Engineer: The target is a response regulator from Gammaproteobacteria, possibly just one domain of it: MPVHPTRQQLLLVDDEEDANEELAELLEGEGFCCFTAPSVKEALKQLTLHPDIALVITDLRMPEESGISLIKRLREHT

The starting binder is a nanobody: QVQLQESGGGLVQSGGSLRLSCAASRNIASILLVGWYRQAPGNQRELVASIFNSGLTNYVDSVKGRFTISRDIAENTVYLQMNSLNPEDTAVYYCKGLQNIYGLYPQYWGKGTQVTVSS

Where do they meet?

Analyst: On a largely hydrophobic patch of target helix and strand. The binder's CDR1 and CDR2 cover the strand side, CDR3 lies along the helix, and binder Tyr37 and Lys96 make a hydrogen bond and a salt bridge with target Glu30. Numbering is sequential along each chain, not an antibody scheme. Every structure and effect here is computed, and none is measured.

Engineer: What does Y105F do to the binder?

Analyst: Tyr105 in CDR3 lies against the target's Ala19, Glu22, Leu23 and Leu26. Removing its hydroxyl is predicted to be harmful. The mutant has no reliable placement, and the contacts don't explain why.

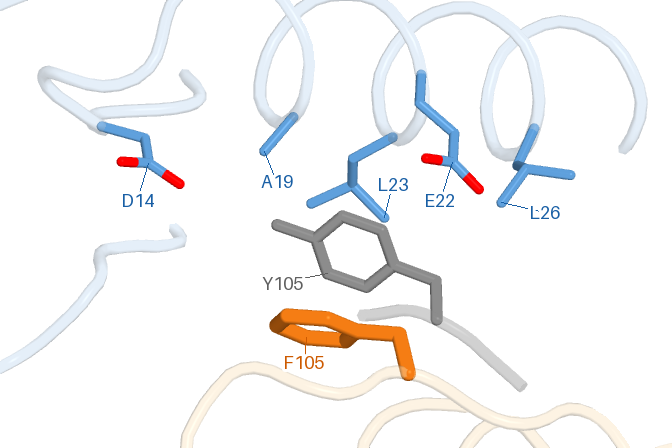
Y105F overlaid on the parent pose near target Ala19, Glu22, Leu23 and Leu26, with the old side chain gray, the new one orange and target residues blue. Each close-up shows one of several predicted models, with close polar atoms joined by dashes; only those that persist from model to model count as bonds in the text.

Engineer: What about Y102E with G103K?

Analyst: In CDR3, Tyr102 rests on target Arg61, and Gly103 grazes target Ala19. This mutant is expected to be a weaker binder. Its position is uncertain, and either losing the ring or replacing the flexible glycine could be responsible.

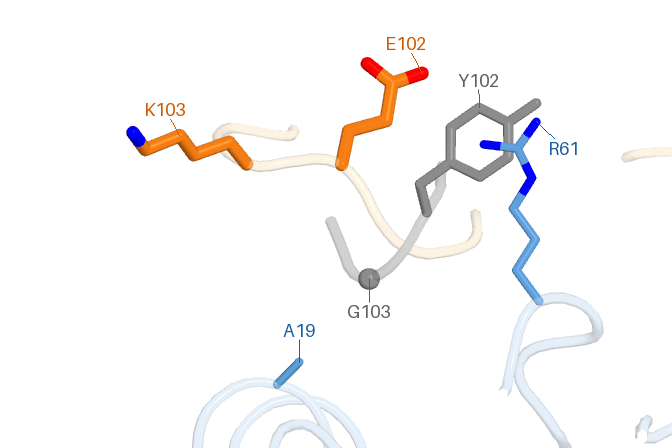
Y102E and G103K on the parent pose, near target Ala19 and Arg61.

Engineer: And P106Y?

Analyst: Pro106 in CDR3 has no lasting contact with the target. The edit is predicted to be harmful, and no clear binding mode emerges. Proline restricts the backbone, so it may help position the neighboring Tyr105.

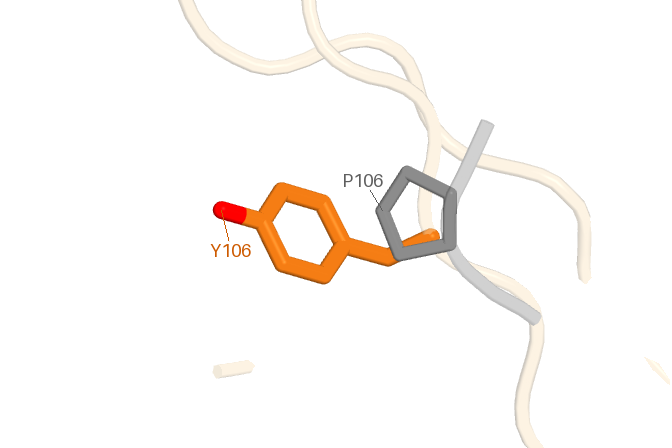
P106Y on the parent pose, with no target residue close enough to draw.

Engineer: How does G103R fare?

Analyst: Gly103 only brushes target Ala19. With arginine there, the nanobody is expected to be a weaker binder. It has no dependable pose, so what the long, charged side chain would touch is unclear.

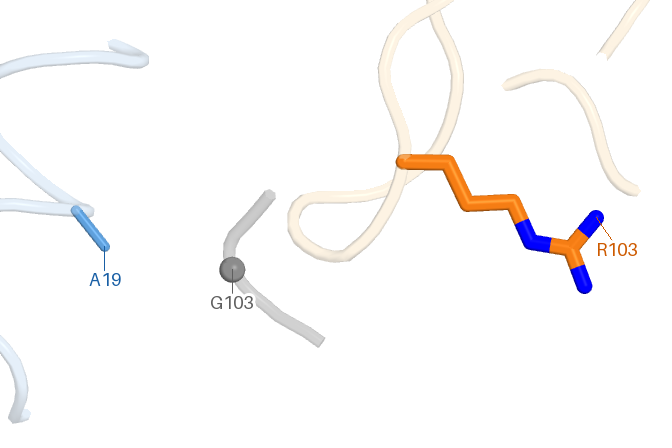
G103R on the parent pose, beside target Ala19.

Engineer: What happens with F52Q?

Analyst: Phe52 in CDR2 nestles among the target's Leu10, Leu27, Phe32, Leu55 and Ile57. Glutamine is predicted to be harmful. The complex becomes uncertain, plausibly because a polar amide is a poor substitute for a ring in such oily surroundings.

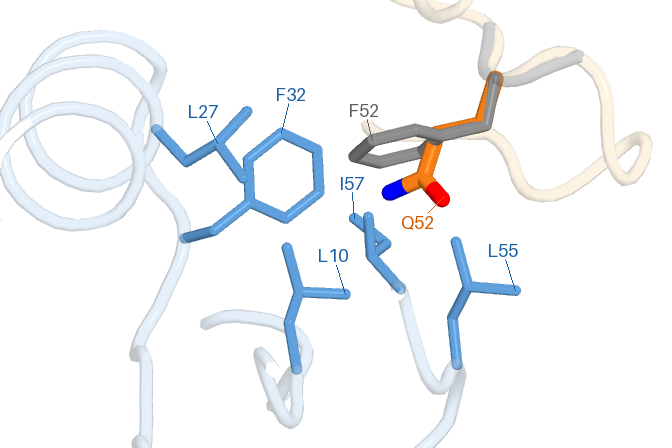
F52Q on the parent pose, among target Leu10, Leu27, Phe32, Leu55 and Ile57.

Engineer: And T57A?

Analyst: Thr57 in CDR2 hydrogen-bonds through its backbone to target Gln8. The mutant is expected to be a weaker binder and lacks a settled pose. Alanine has the same backbone groups, so perhaps the branched threonine helps hold them in an extended shape.

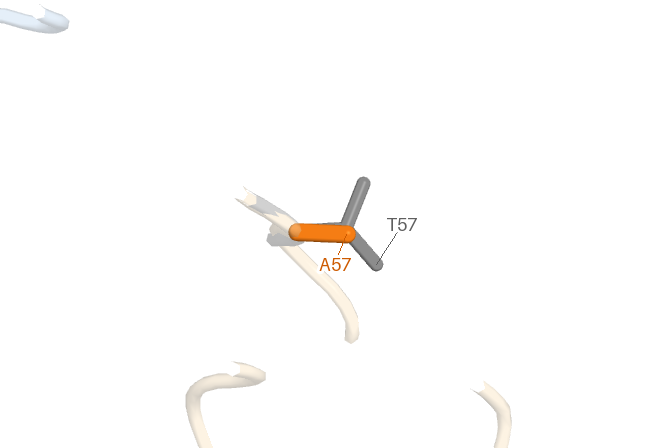
T57A on the parent pose, with no target residue drawn.

Engineer: What does S54A do?

Analyst: Ser54 in CDR2 just reaches target Leu55. The edit is predicted to be helpful, and it joins the parent sequence. Alanine makes the same light contact, so the gain may come from shedding a hydroxyl beside a hydrophobic surface.

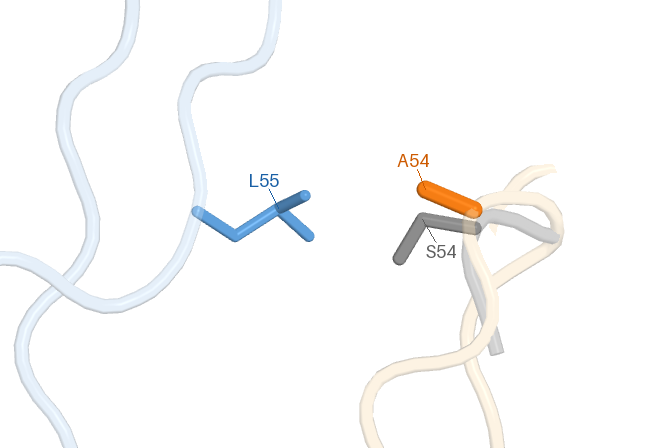
S54A beside target Leu55.

Engineer: What about L32V with N58L?

Analyst: The binder's Leu32 in CDR1 presses against target Leu23 and Ile57, while its Asn58 in CDR2 leans on target Phe32. This mutant is expected to be a much weaker binder, with no trustworthy placement. Valine may fall short of those partners, but the two effects can't be separated.

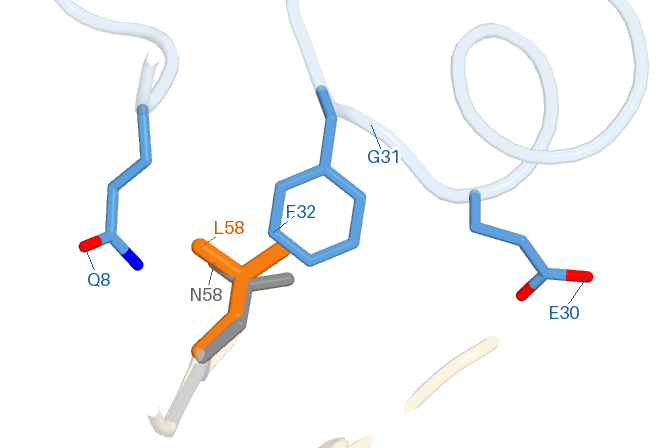
N58L on the parent pose, near target Gln8, Glu30, Gly31 and Phe32.

Engineer: How does Y105F fare with S54A in place?

Analyst: Tyr105 still lies along target Ala19, Glu22, Leu23 and Leu26. Here the edit is predicted to be harmless, but brings no gain, so tyrosine stays. Phenylalanine keeps the same partners, suggesting that the ring supplies the packing and that the earlier loss depends on the surrounding sequence.

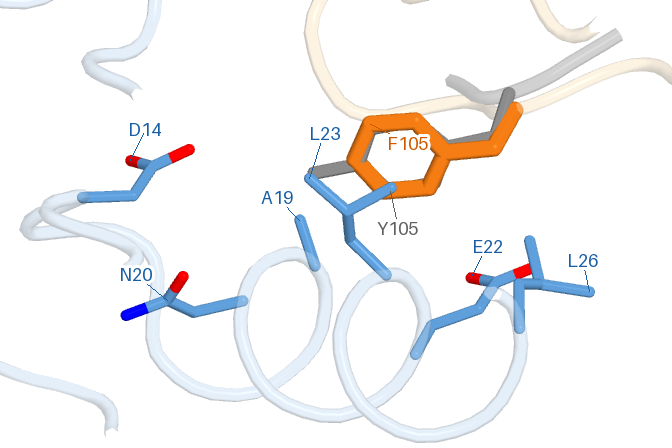
Y105F beside target Ala19, Glu22, Leu23 and Leu26.

Engineer: And A54S with G103K?

Analyst: The binder's Ala54 skims target Leu55, and its Gly103 skims target Ala19 and Glu22. Together the edits are predicted to be very harmful, leaving the pose unresolved. Restoring serine undoes a predicted gain, and lysine may add to the cost.

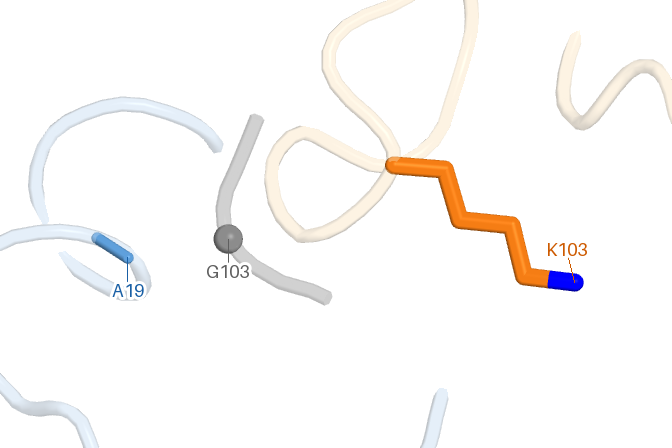
G103K on the parent pose, beside target Ala19.

Engineer: What comes of A29L?

Analyst: Ala29 in CDR1 makes no steady contact with the target. The mutant is expected to be a stronger binder and becomes the parent sequence. Leucine makes no steady contact either, so the interface offers no explanation; an effect on the loop's shape is possible.

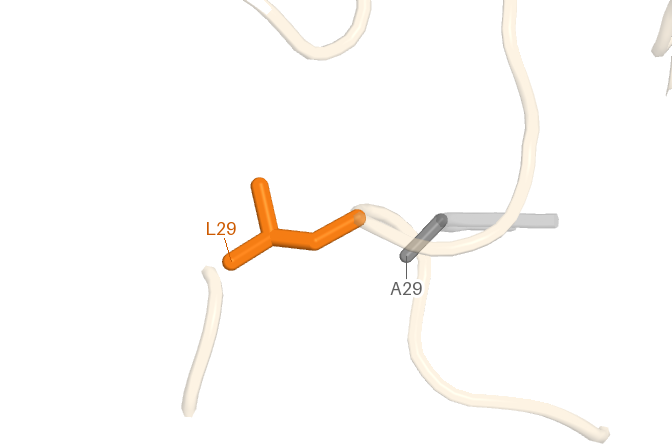
A29L, with no target residue close enough to draw.

Engineer: What about N58L with I101V?

Analyst: Asn58 touches target Phe32, whereas Ile101 in CDR3 has no regular target partner. The pair is predicted to be very harmful, and the docking is unreliable. Both mutants carrying N58L fare badly, which casts suspicion on it, though neither isolates it.

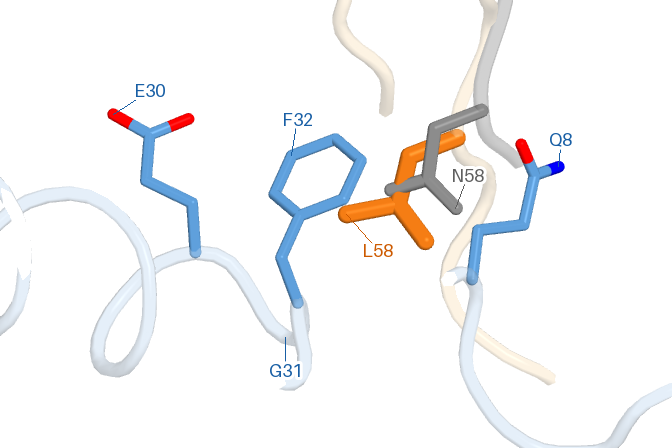
N58L near target Gln8, Glu30, Gly31 and Phe32.

Engineer: And L56Q?

Analyst: Leu56 in CDR2 fits against the target's Gln8, Ala54 and Leu55. With glutamine, the design is expected to be a much weaker binder. No convincing pose remains, probably because this edge of the patch needs nonpolar cover.

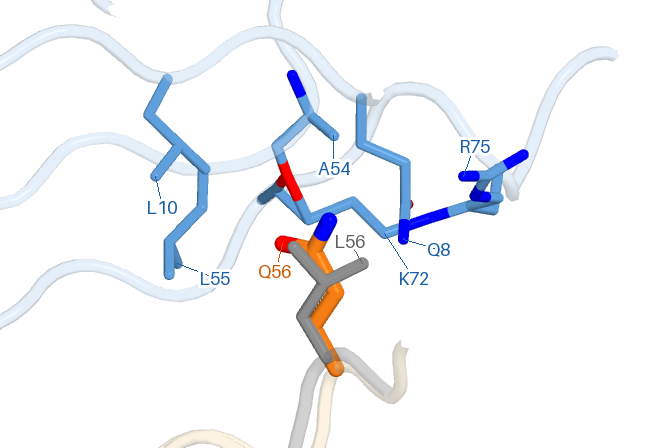
L56Q on the parent pose, near target Gln8, Leu10, Ala54 and Leu55.

Engineer: How does S50Y fare?

Analyst: Ser50 in CDR2 makes glancing contact with target Phe32. Tyrosine is predicted to be very harmful. The nanobody finds no definite position, and a likely reason is that the large ring has too little room between the proteins.

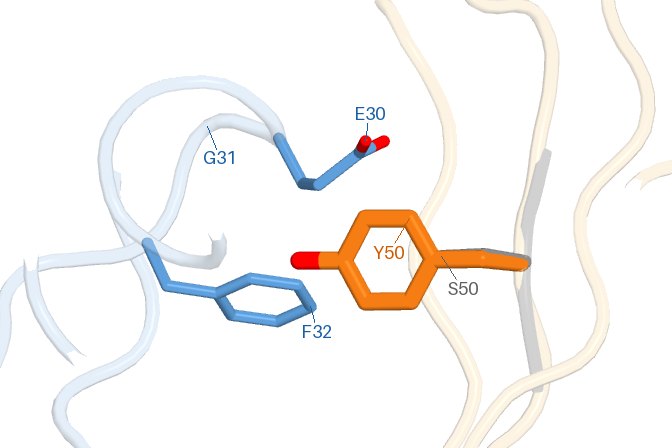
S50Y on the parent pose, near target Glu30, Gly31 and Phe32.

Engineer: What does L98M do?

Analyst: Leu98 in CDR3 lightly touches target Leu23, Leu26 and Leu27. The mutant is expected to be a weaker binder. Methionine settles against Leu26 alone, so branched leucine may suit this cluster better than a flexible, unbranched chain.

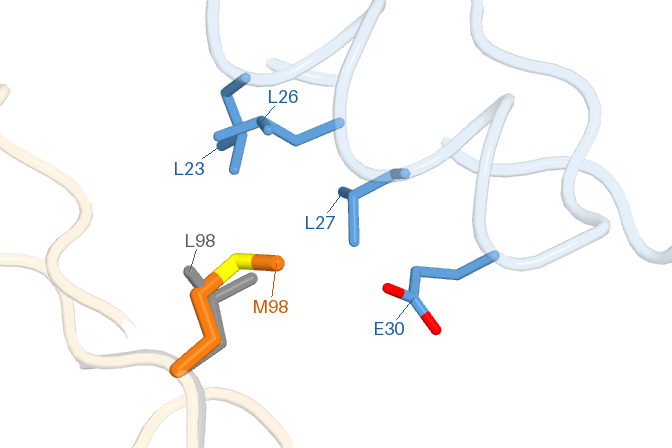
L98M beside target Leu23, Leu26, Leu27 and Glu30.

Engineer: And F52L?

Analyst: Phe52 spans target Leu10, Leu27, Phe32, Leu55 and Ile57. Leucine is predicted to be harmful. Of those partners it retains only Leu10 and Phe32, and the interface shifts. Binder Leu33 gains contact with target Phe32, binder Tyr37 presses on target Glu30, and binder Ser50 hydrogen-bonds to Glu30's backbone. Meanwhile binder Leu32 loses target Ile57, and binder Thr57 loses its bond to target Gln8. Hydrophobicity alone seems insufficient without the ring's size and shape.

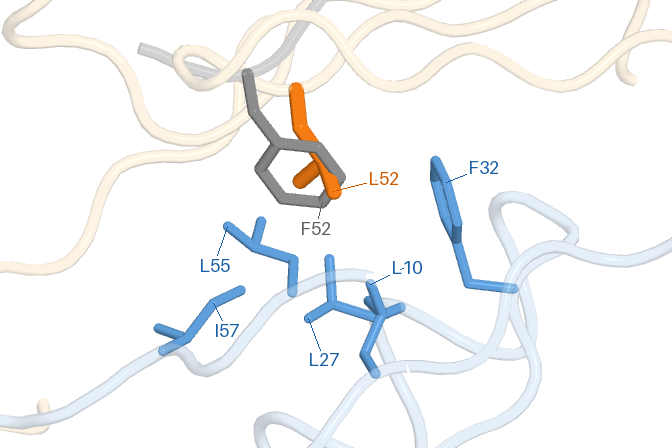
F52L among target Leu10, Leu27, Phe32, Leu55 and Ile57.

Engineer: What about I101M with G103R?

Analyst: Ile101 has no steady target contact, and Gly103 grazes target Ala19 and Arg61. This mutant is expected to be a stronger binder, and both edits enter the parent sequence. Met101 also lacks a steady partner, but Arg103 lies against target Asp14, Glu16 and Ala19 and forms salt bridges with target Asp14, Asp15 and Asp59. Its positive charge suits that acidic cluster. Yet G103R alone is predicted to be harmful in the starting design, so it may need I101M, S54A or A29L, and the credit stays with the pair.

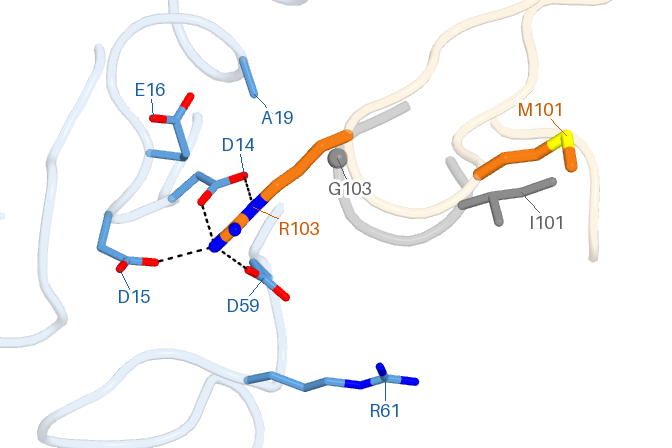
I101M and G103R near target Asp14, Asp15, Glu16, Ala19, Asp59 and Arg61.

Engineer: How do L33R and F52L fare together?

Analyst: Leu33 in CDR1 rests against target Glu30, and Phe52 occupies the hydrophobic patch around target Leu10 and Phe32. The combination is predicted to be very harmful. Without a credible pose, there is no evidence that arginine pairs with Glu30. F52L probably contributes, given its result alone.

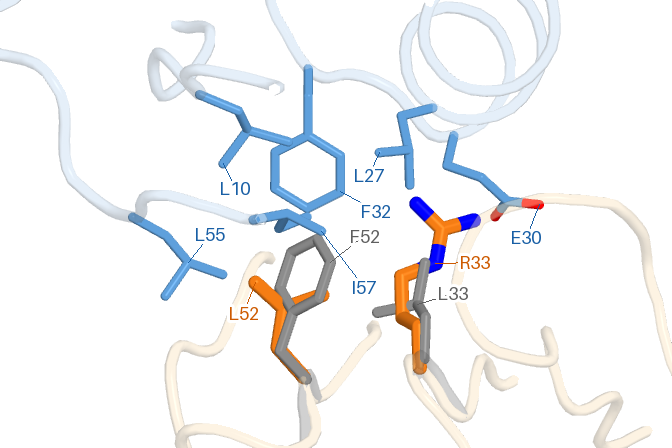
L33R and F52L on the parent pose, near target Leu10, Leu27, Glu30, Phe32, Leu55 and Ile57.

Engineer: And F52Y with Y105F?

Analyst: Phe52 sits in that same patch. Tyr105 lines target Ala19, Glu22, Leu23 and Leu26, and now also hydrogen-bonds to Ala19's backbone. The mutant is expected to be a much weaker binder, and its placement is uncertain. Burying a hydroxyl at 52 could be costly, as could disturbing the bond at 105.

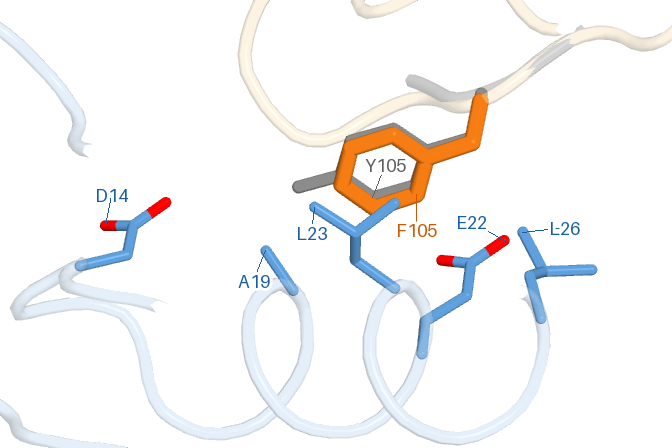
Y105F on the parent pose, beside target Asp14, Ala19, Glu22, Leu23 and Leu26.

Engineer: Which design comes out best overall?

Analyst: The one carrying A29L, S54A, I101M and G103R: QVQLQESGGGLVQSGGSLRLSCAASRNILSILLVGWYRQAPGNQRELVASIFNAGLTNYVDSVKGRFTISRDIAENTVYLQMNSLNPEDTAVYYCKGLQNMYRLYPQYWGKGTQVTVSS

It is expected to be a much stronger binder than the start, although its predicted interface is only moderately confident.

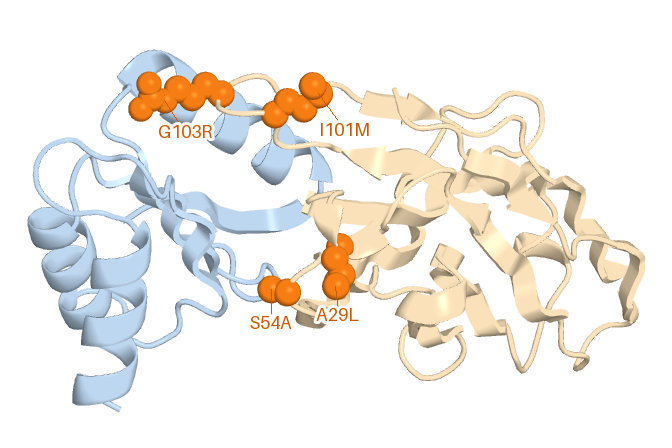
The final complex, with the target pale blue, the binder pale orange and the side chains that differ from the start as orange spheres.

Engineer: So what does this target want from a binder?

Analyst: The predictions favor close hydrophobic packing with polar contacts around it. On the binder, that means phenylalanine at 52 in the central patch, leucines at 32 and 56 beside it, and leucine at 98 and an aromatic ring at 105, preferably tyrosine, along the target helix. Binder Tyr37 and Lys96 hold target Glu30 and binder Thr57 bonds to target Gln8. Arginine at 103 reaches the target's aspartates, but is favored only in the company of Leu29, Ala54 and Met101.

The predictions disfavor a smaller or more polar residue at binder position 52, a polar one at 56, a bulky ring at 50, and replacing Thr57 with alanine or Pro106 with tyrosine. Leucine at 58 and lysine at 103 are also suspect, although each appears only alongside another edit.